# Building a Helix-and-Strand Binder for an Archaeal AsnC/Lrp Ligand-Binding Domain

The target is an archaeal transcription regulator's AsnC/Lrp ligand-binding domain. The binder is a 78-residue minibinder.

Target sequence: MAVGYVLVNVTPGMEIEAYNTIKEMKSVDDITVLFGDYDLIIKLVADDLASIAKTVVEAIRPVEGVINTKTLAGADVI

Starting binder sequence: SRDERAAKAIVKRIQKIIKKELDANGGKLSKKKLDKLELKVFNLALKLLAEAGVTNYIIIREAKDGRLDLDIVPRPNQ

Modelled complex:
Amino acid sequence: MAVGYVLVNVTPGMEIEAYNTIKEMKSVDDITVLFGDYDLIIKLVADDLASIAKTVVEAIRPVEGVINTKTLAGADVI
Amino acid sequence: SRDERAAKAIVKRIQKIIKKELDANGGKLSKKKLDKLELKVFNLALKLLAEAGVTNYIIIREAKDGRLDLDIVPRPNQ
């Protein structure tokens, strides 16, 4: 099992739409709107690190308005 | 530590691959090429970490402004 945190920049004015789209995704455990250098932080939980990377590249990044991502992920199981 | 040295060597190799791809494309990749490169180097990182016996790590990836950065930070065993 793997956990990843994804920081996302979104085109100004599209933050809520991106939030609503991303929050419905299978691997998304939590999503929060931020104020600062990034607009959203997303907690992903998946079976492995490869699945985290696929979700970021294939599901999150294609969301309309998503500009940049920074992902921190490891095999973090308590 | 042994794991730290192995992770640093892997990072250097991956950053060289990323730099070569960026240089071949004028220093900035299209979104599609960036996505493809990210998955390619991420999977290579997982393979190299497994071959080196490094099991407790965080992979950090940033995709911004047509550029990709990847770092690997091994965590101490707890």
């Amino acid at each position: 099992m793997a956990v990843g945190y994804v920081l996302v920049n979104v085109t100004p004015g599209m933050e809520i739409e991106a939030y609503n789209t991303i929050k419905e995704m299978k691997s998304v455990d939590d999503i929060t709107v931020l104020f600062g250098d990034y607009d959203l932080i997303i907690k992903l939980v998946a079976d492995d690190l490869a699945s985290i990377a696929k979700t970021v590249v294939e599901a999150i990044r294609p969301v309309e308005g998503v500009i940049n991502t920074k992902t921190l992920a490891g095999a973090d199981v308590i | 530590s042994r794991d730290e040295r192995a992770a640093k060597a892997i990072v250097k190799r991956i950053q060289k691959i990323i730099k070569k791809e960026l240089d071949a494309n004028g220093g900035k990749l299209s979104k599609k090429k960036l996505d493809k490169l990210e998955l390619k180097v991420f999977n290579l990182a997982l393979k190299l970490l497994a071959e080196a016996g490094v099991t407790n790590y965080i992979i950090i990836r940033e995709a911004k402004d047509g550029r990709l950065d990847l770092d690997i930070v091994p965590r101490p065993n707890q």

Every structure here is modelled and every outcome is a computed estimate of how binding changes; nothing has been measured.

## The site

The binder meets the target with two elements. Its second helix lies over a target helix, where the target's L49, A50, A53 and V57 offer a nonpolar surface. The target's R61, in a loop just beyond, adds a positive charge. The binder's first strand runs beside a target strand spanning N68 to A75, and the binder's I59, R61 and A63 share backbone hydrogen bonds with the target's A73, T71 and T69.

Both chains have an R61, so each mention says whose it is. The starting design is the first baseline. A variant replaces it only when predicted to bind better.

## Helix positions 38 and 39, with strand partners

The first variant combines L39V and A63L. In the baseline, the binder's L39 lies against the target's A53 and V57, while A63 shares a backbone hydrogen bond with T69. Together, L39V and A63L are predicted to be binding-neutral, so the baseline stays. V39 loses lasting contact with the target, while L63 keeps the backbone bond and also rests on the target's R61. The new contact may offset the lost ones, though the pair cannot show this.

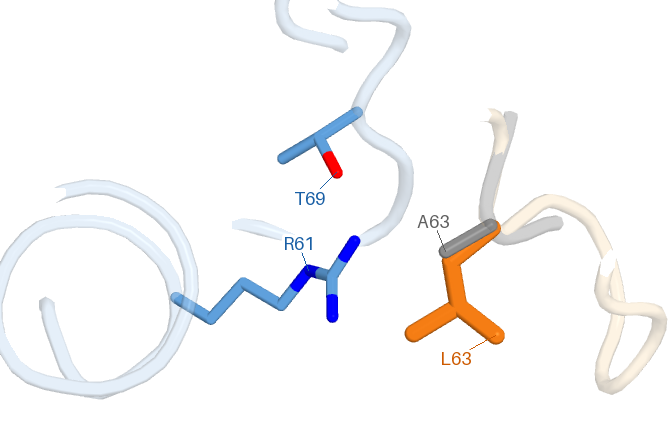
A63L on the binder's strand, near the target's R61 and T69, with the old side chain in gray, the new one in orange and the target's residues in blue. Throughout, dashed lines are the polar contacts of just the one model drawn; the text counts only contacts that most of the models share.

The next variant tests position 39 alone, with L39A replacing the leucine that covers the target's A53 and V57. Change: L39A. Predicted effect on the binder's hold on the target: much looser. The baseline stays. The model gives no dependable placement for this variant, so its contacts cannot be read. Alanine's much smaller nonpolar side chain probably covers too little of the target's helix.

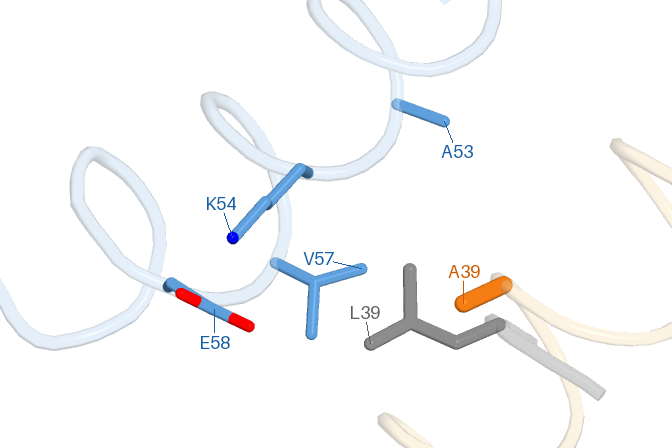
L39A on the binder's helix, facing the target's A53, K54, V57 and E58.

E38Q and K64S come together. The binder's E38 touches the target's V57 and forms a salt bridge with its R61; K64, on the strand, rests against N68. With E38Q and K64S, this binder is predicted to grip the target about the same, and the baseline is unchanged. Q38 still touches V57 but has no salt bridge, while S64 adds a hydrogen bond to N68. Both new side chains are polar, which probably suits these surroundings well enough.

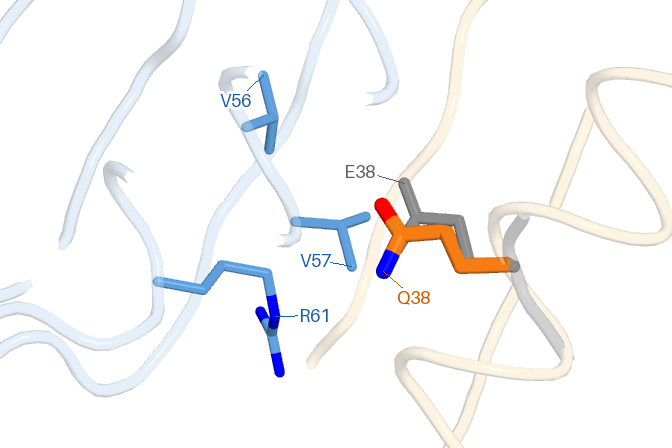
E38Q on the binder's helix, beside the target's V56, V57 and R61.

The next pair is L39K and I59M. L39 again starts against the target's A53 and V57, and I59 shares a backbone hydrogen bond with A73. Against the baseline, L39K with I59M likely loses on binding, by a wide margin, and is not kept. No trustworthy arrangement emerges from the model. A charged lysine is a poor match for the nonpolar patch under position 39, but I59M could also contribute.

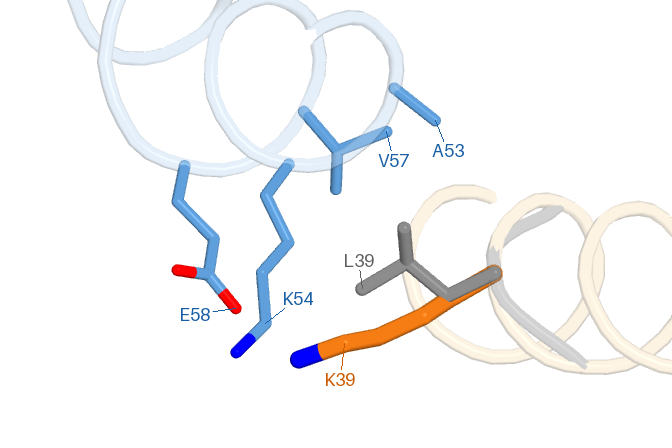
L39K laid onto the earlier design's pose, near the target's A53, K54, V57 and E58.

E38R is tried alone, at the glutamate that touches V57 and pairs with the target's R61. The predicted outcome of E38R is a large loss of binding to the target, so E38 remains. The new contacts are too uncertain to describe. The likely reason is charge: arginine puts a second positive group near the target's R61, where the neutral glutamine did not.

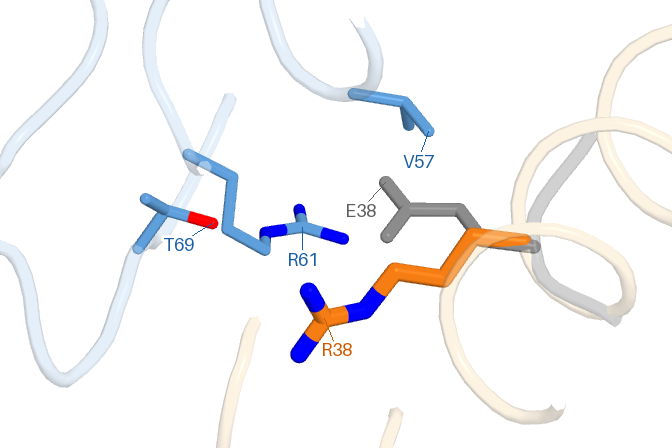
E38R laid onto the earlier design's pose, near the target's V57, R61 and T69.

## Along the strand and out to the tail

Y57L and I60Q are made together. The binder's Y57 lies against the target's L49, and I60 covers K70 and L72. Y57L with I60Q is, by prediction, a large loss for binding, and the baseline stands. The model does not settle on a clear interface. Glutamine's polarity probably suits L72 poorly, but Y57L also removes an aromatic ring, and the two effects cannot be separated.

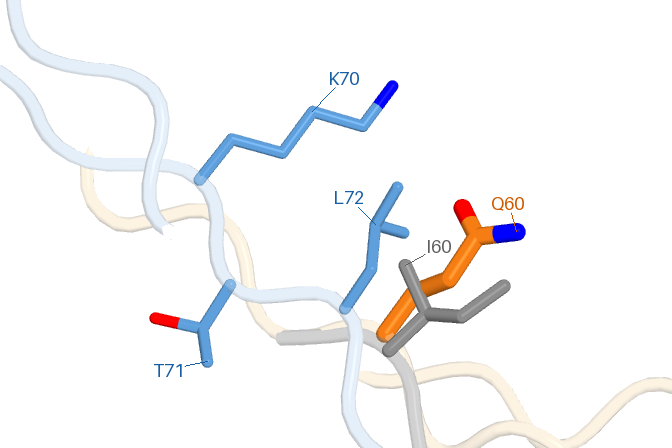
I60Q on the binder's strand, beside the target's K70, T71 and L72.

K64L changes one residue, the lysine resting against the target's N68. Change: K64L. Predicted effect on the binder's hold on the target: much looser. K64 is retained. The variant's own contacts cannot be assigned reliably. Leucine is nonpolar and has little to offer polar N68, a plausible reason given that serine is tolerated here alongside E38Q.

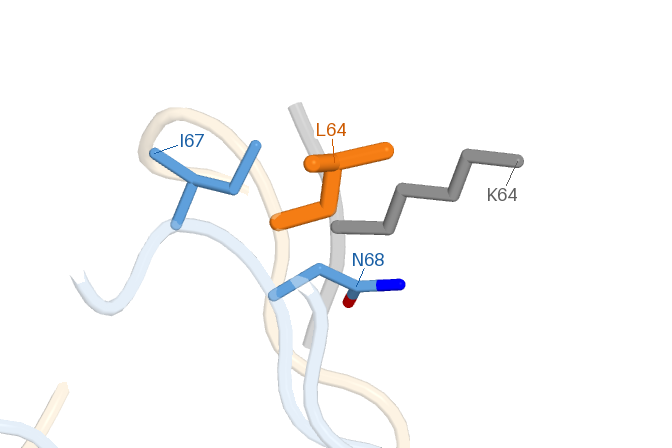
K64L on the binder's strand, near the target's I67 and N68.

The next variant joins E62Y to R75S. The binder's E62 hydrogen-bonds to the target's Y38 and lies against K70; R75, in a loop, hydrogen-bonds to the backbone of A75. With E62Y and R75S, this binder is predicted to grip the target much worse, and neither is carried forward. No firm new contacts can be named. Losing glutamate's negative charge beside K70 may matter, but so may losing R75.

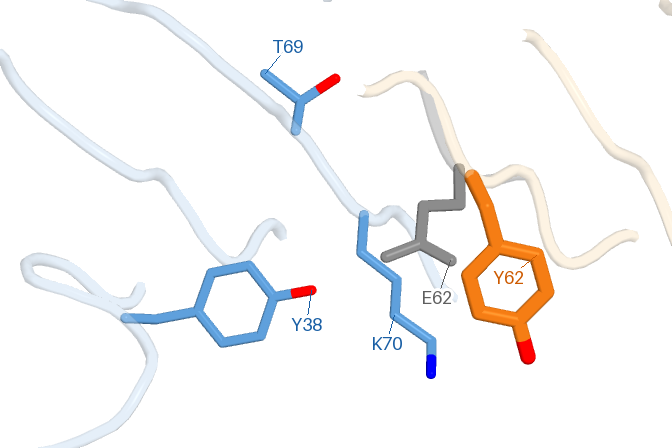
E62Y laid onto the earlier design's pose, near the target's Y38, T69 and K70.

## Position 63 beside the target's arginine

E51K is paired with A63D. The binder's E51, on the helix, has no lasting contact with the target; A63 contributes its backbone hydrogen bond with T69. Against the baseline, E51K with A63D likely wins on binding, by a wide margin. Both substitutions enter the new baseline.

K51 still touches nothing on the target. D63 keeps the backbone bond, forms a salt bridge with the target's R61 and makes further hydrogen bonds to T69. The binder's own R61 also reaches T69, though it now sits near the target's R61, a like charge. The new acid beside a target arginine is a likely contributor, but E51K's share is unknown.

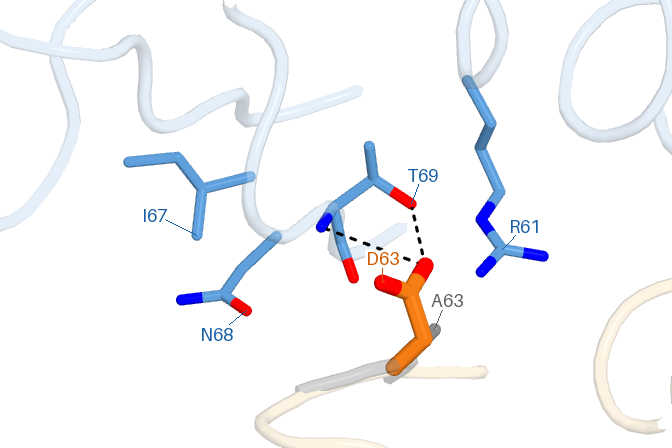
A63D on the binder's strand, near the target's R61, I67, N68 and T69.

From this baseline, E62Q is combined with D63F. E62 holds the target's Y38 and K70, while D63 has the salt bridge with R61 and the bonds to T69. The predicted outcome of E62Q with D63F is a large loss of binding to the target, and the baseline remains. Q62 now touches the target's R61 and takes over the backbone hydrogen bond with T69, while F63 only grazes I67 and N68. The binder's R61 also loses hydrogen bonds to T69 and T71. Fewer polar contacts probably weaken the hold, but the cause could lie at either position.

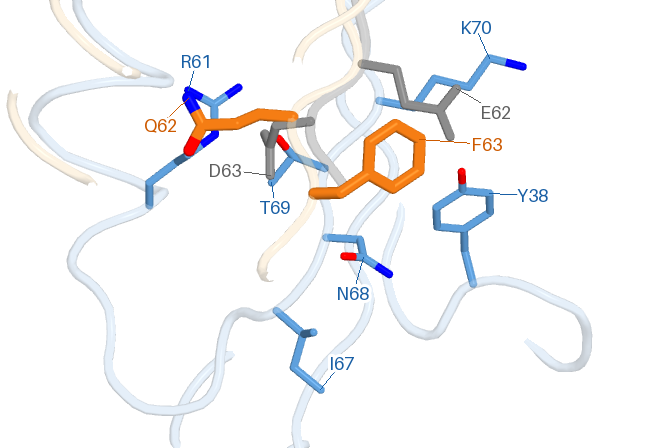
E62Q and D63F on the binder's strand, near the target's Y38, R61, I67, N68, T69 and K70.

## The helix's acidic and aromatic positions

D35R replaces an aspartate that touches the target's V57 and forms a salt bridge with its R61. D35R is, by prediction, a large loss for binding, and D35 stays. The model offers no reliable picture of the altered interface. As with E38R, the probable cause is charge: an attractive partner for the target's R61 becomes a repulsive one.

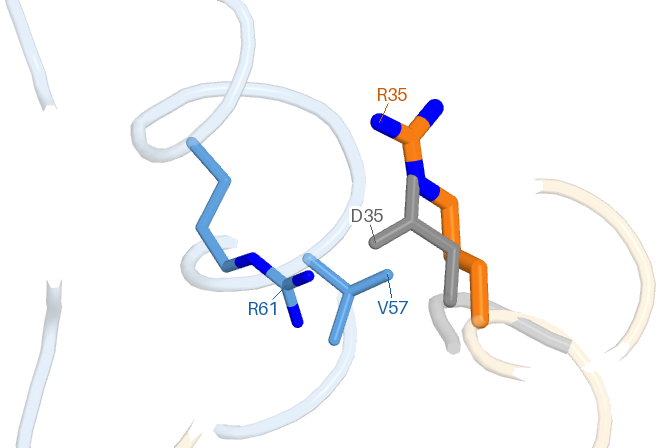
D35R on the binder's helix, near the target's V57 and R61.

F42H comes with R75A. The binder's F42 lies against the target's L49 and A53, and R75 now hydrogen-bonds to the backbone of D76. Change: F42H with R75A. Predicted effect on the binder's hold on the target: much looser. Neither is kept.

H42 still covers L49 and A53 and even adds a hydrogen bond to L49's backbone. A75 makes no lasting contact, and the binder's R61 loses its hydrogen bonds to T69. Histidine is more polar than phenylalanine, which may suit this nonpolar surface less, but the pair leaves the cause open.

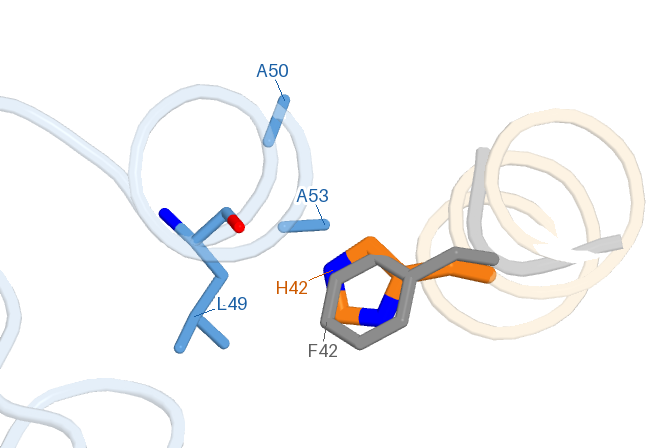
F42H on the binder's helix, near the target's L49, A50 and A53.

## Position 61 in mid-strand

R61I replaces the binder's own arginine. That side chain hydrogen-bonds to T69 and T71 and lies against T71, but it also sits close to the target's R61. Its backbone bonds with T71 as well. With R61I, this binder is predicted to grip the target better, and I61 joins the baseline.

I61 keeps only the backbone bond with T71. D63 loses some of its contacts with T69, while the backbone of the binder's D65 gains a hydrogen bond to N68. Removing a positive charge from beside the target's R61 probably outweighs the lost hydrogen bonds.

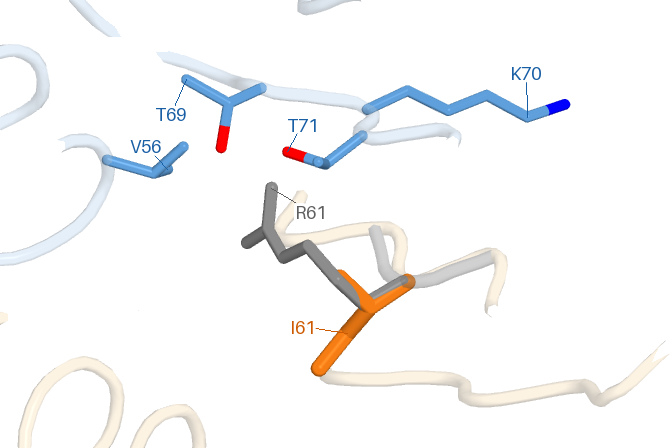
R61I on the binder's strand, near the target's V56, T69, K70 and T71.

L39V returns, now with I61L. L39 covers the target's A53 and V57, and I61 holds T71 through its backbone. Against the baseline, L39V with I61L likely loses on binding, by a wide margin, so L39 and I61 remain.

V39 touches only V57, while L61 keeps the backbone bond. Elsewhere, the binder's K31 loses its hydrogen bond to the backbone of the target's R61, and Y57 comes away from L49. Valine's smaller side chain may contribute, but L39V was neutral beside A63L, so the contacts do not settle which change matters.

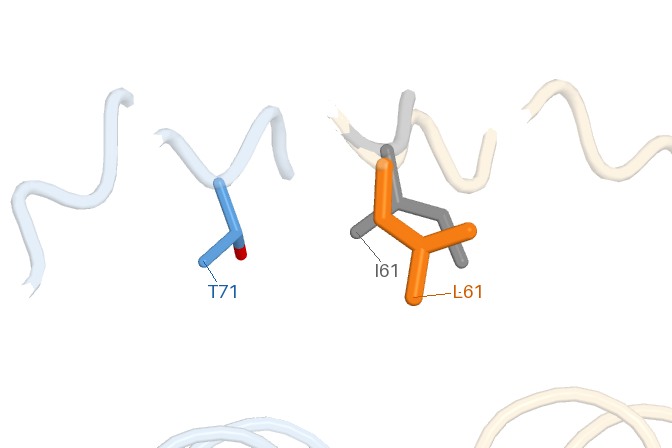
I61L on the binder's strand, beside the target's T71.

## Edge and core together

K64R exchanges one positive side chain for another where K64 rests against the target's N68. The predicted outcome of K64R is no real change in binding to the target, and K64 is kept. R64 still touches N68 and adds hydrogen bonds to N9 and Y38. The retained charge and polarity probably explain the tolerance; why the extra bonds bring no predicted benefit is unclear.

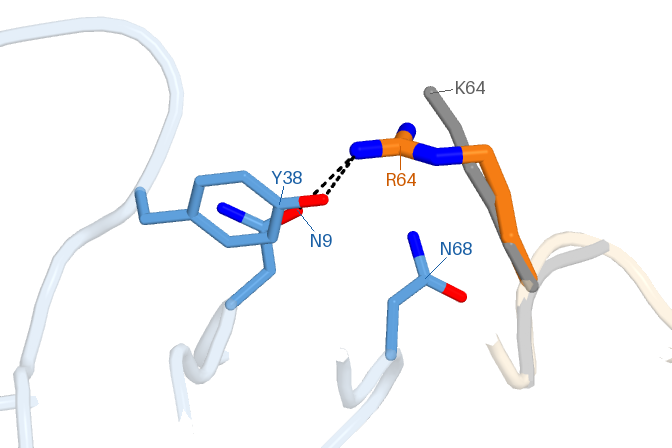
K64R on the binder's strand, near the target's N9, Y38 and N68.

L34F and L46F enlarge two helix positions. The binder's L34 only grazes the target's R61, while L46 lies against L49 and A50. L34F with L46F is, by prediction, a large loss for binding, and both leucines stay. F34 now rests on R61, and F46 still covers L49 and A50. However, the binder's F42 and Y57 both lose L49, and K31 loses its bond to R61's backbone. The added bulk may disturb these neighbors, though neither phenylalanine can be singled out.

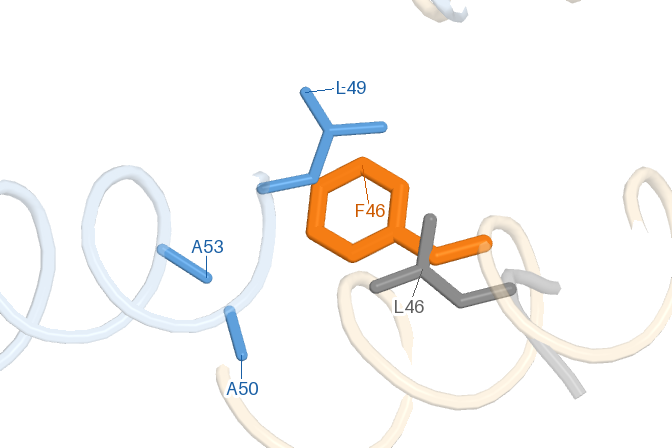
L46F on the binder's helix, near the target's L49, A50 and A53.

I60T alters the isoleucine lying against the target's L72. Change: I60T. Predicted effect on the binder's hold on the target: looser. I60 is retained. T60 touches K70 instead, and the neighboring I58 also loses L72. Threonine is smaller and more polar, so it probably covers this nonpolar residue less well.

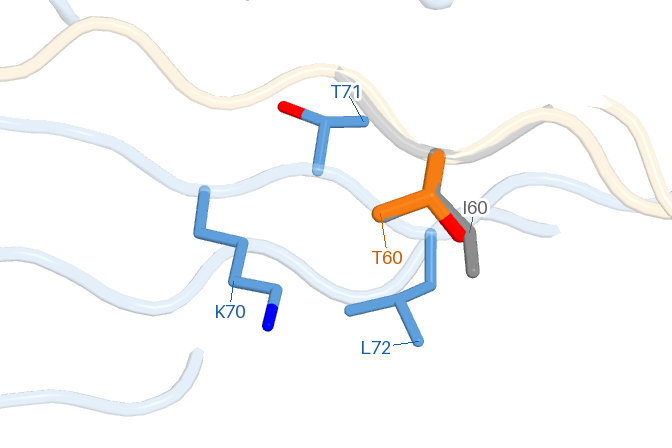
I60T on the binder's strand, near the target's K70, T71 and L72.

E38I is combined with D63A, which restores the alanine of the starting design. In the baseline, E38 touches V57, and D63 has a salt bridge with the target's R61 and a backbone bond with T69. With E38I and D63A, this binder is predicted to grip the target better, and both enter the baseline. I38 covers V57 and the target's R61, while A63 keeps the backbone bond and gives up the salt bridge. Isoleucine's larger nonpolar surface against V57 may help, but the two contributions are not separated.

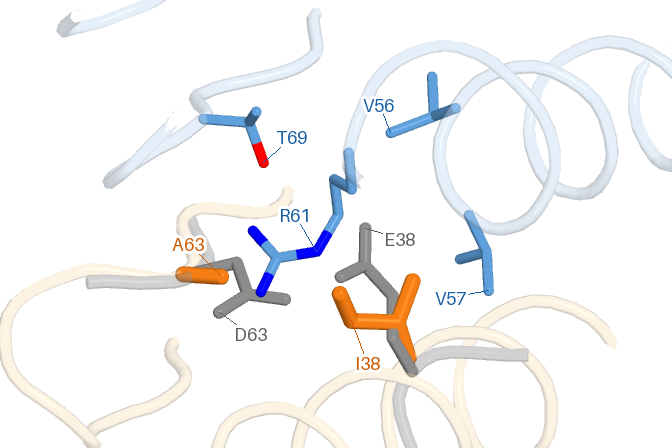
E38I and D63A on the binder, near the target's V56, V57, R61 and T69.

## The final design

This variant is the overall best, predicted to bind far better than the starting design. It differs from the start by E38I, E51K and R61I; position 63 is alanine again.

Final binder sequence: SRDERAAKAIVKRIQKIIKKELDANGGKLSKKKLDKLILKVFNLALKLLAKAGVTNYIIIIEAKDGRLDLDIVPRPNQ

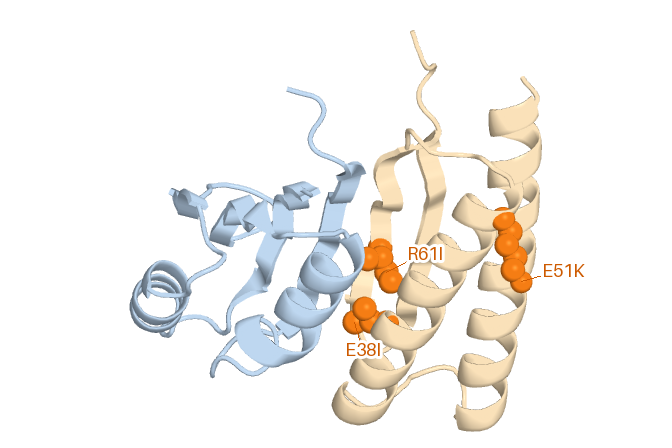
The whole final complex, with the target in pale blue, the binder in pale orange and the side chains that differ from the start shown as orange spheres.

## What this target wants from a binder

On the helix, the predictions favor nonpolar side chains facing the target's L49, A50, A53 and V57. L39 is the clearest case: alanine alone is costly, while valine is neutral in one pairing and part of a large loss in another. F42 and L46 serve the same surface, but their substitutions were tested only in pairs, so the preference there is less certain.

Around the target's R61, the predictions disfavor added positive charge. Arginine at position 35 or 38 is expected to cost heavily, and replacing the binder's own R61 with isoleucine is expected to help. Aspartate suits position 35. Position 38 is broader: glutamate and glutamine serve about equally, the latter tested with K64S, and isoleucine appears in the best design.

On the strand, I60 should stay nonpolar to cover L72, since threonine alone weakens the predicted hold. Position 64, beside N68, favors lysine or arginine, with serine acceptable in a pair; leucine is best avoided. At position 63, alanine, leucine and aspartate all keep the backbone bond with T69, whereas phenylalanine, tested beside E62Q, loses it. Keeping that bond looks more important than any one side chain.

Some questions remain open. E62, Y57, I59 and R75 were changed only alongside other residues, so keeping them is the cautious choice. E51K stays in the best design without touching the target, and its contribution is unknown.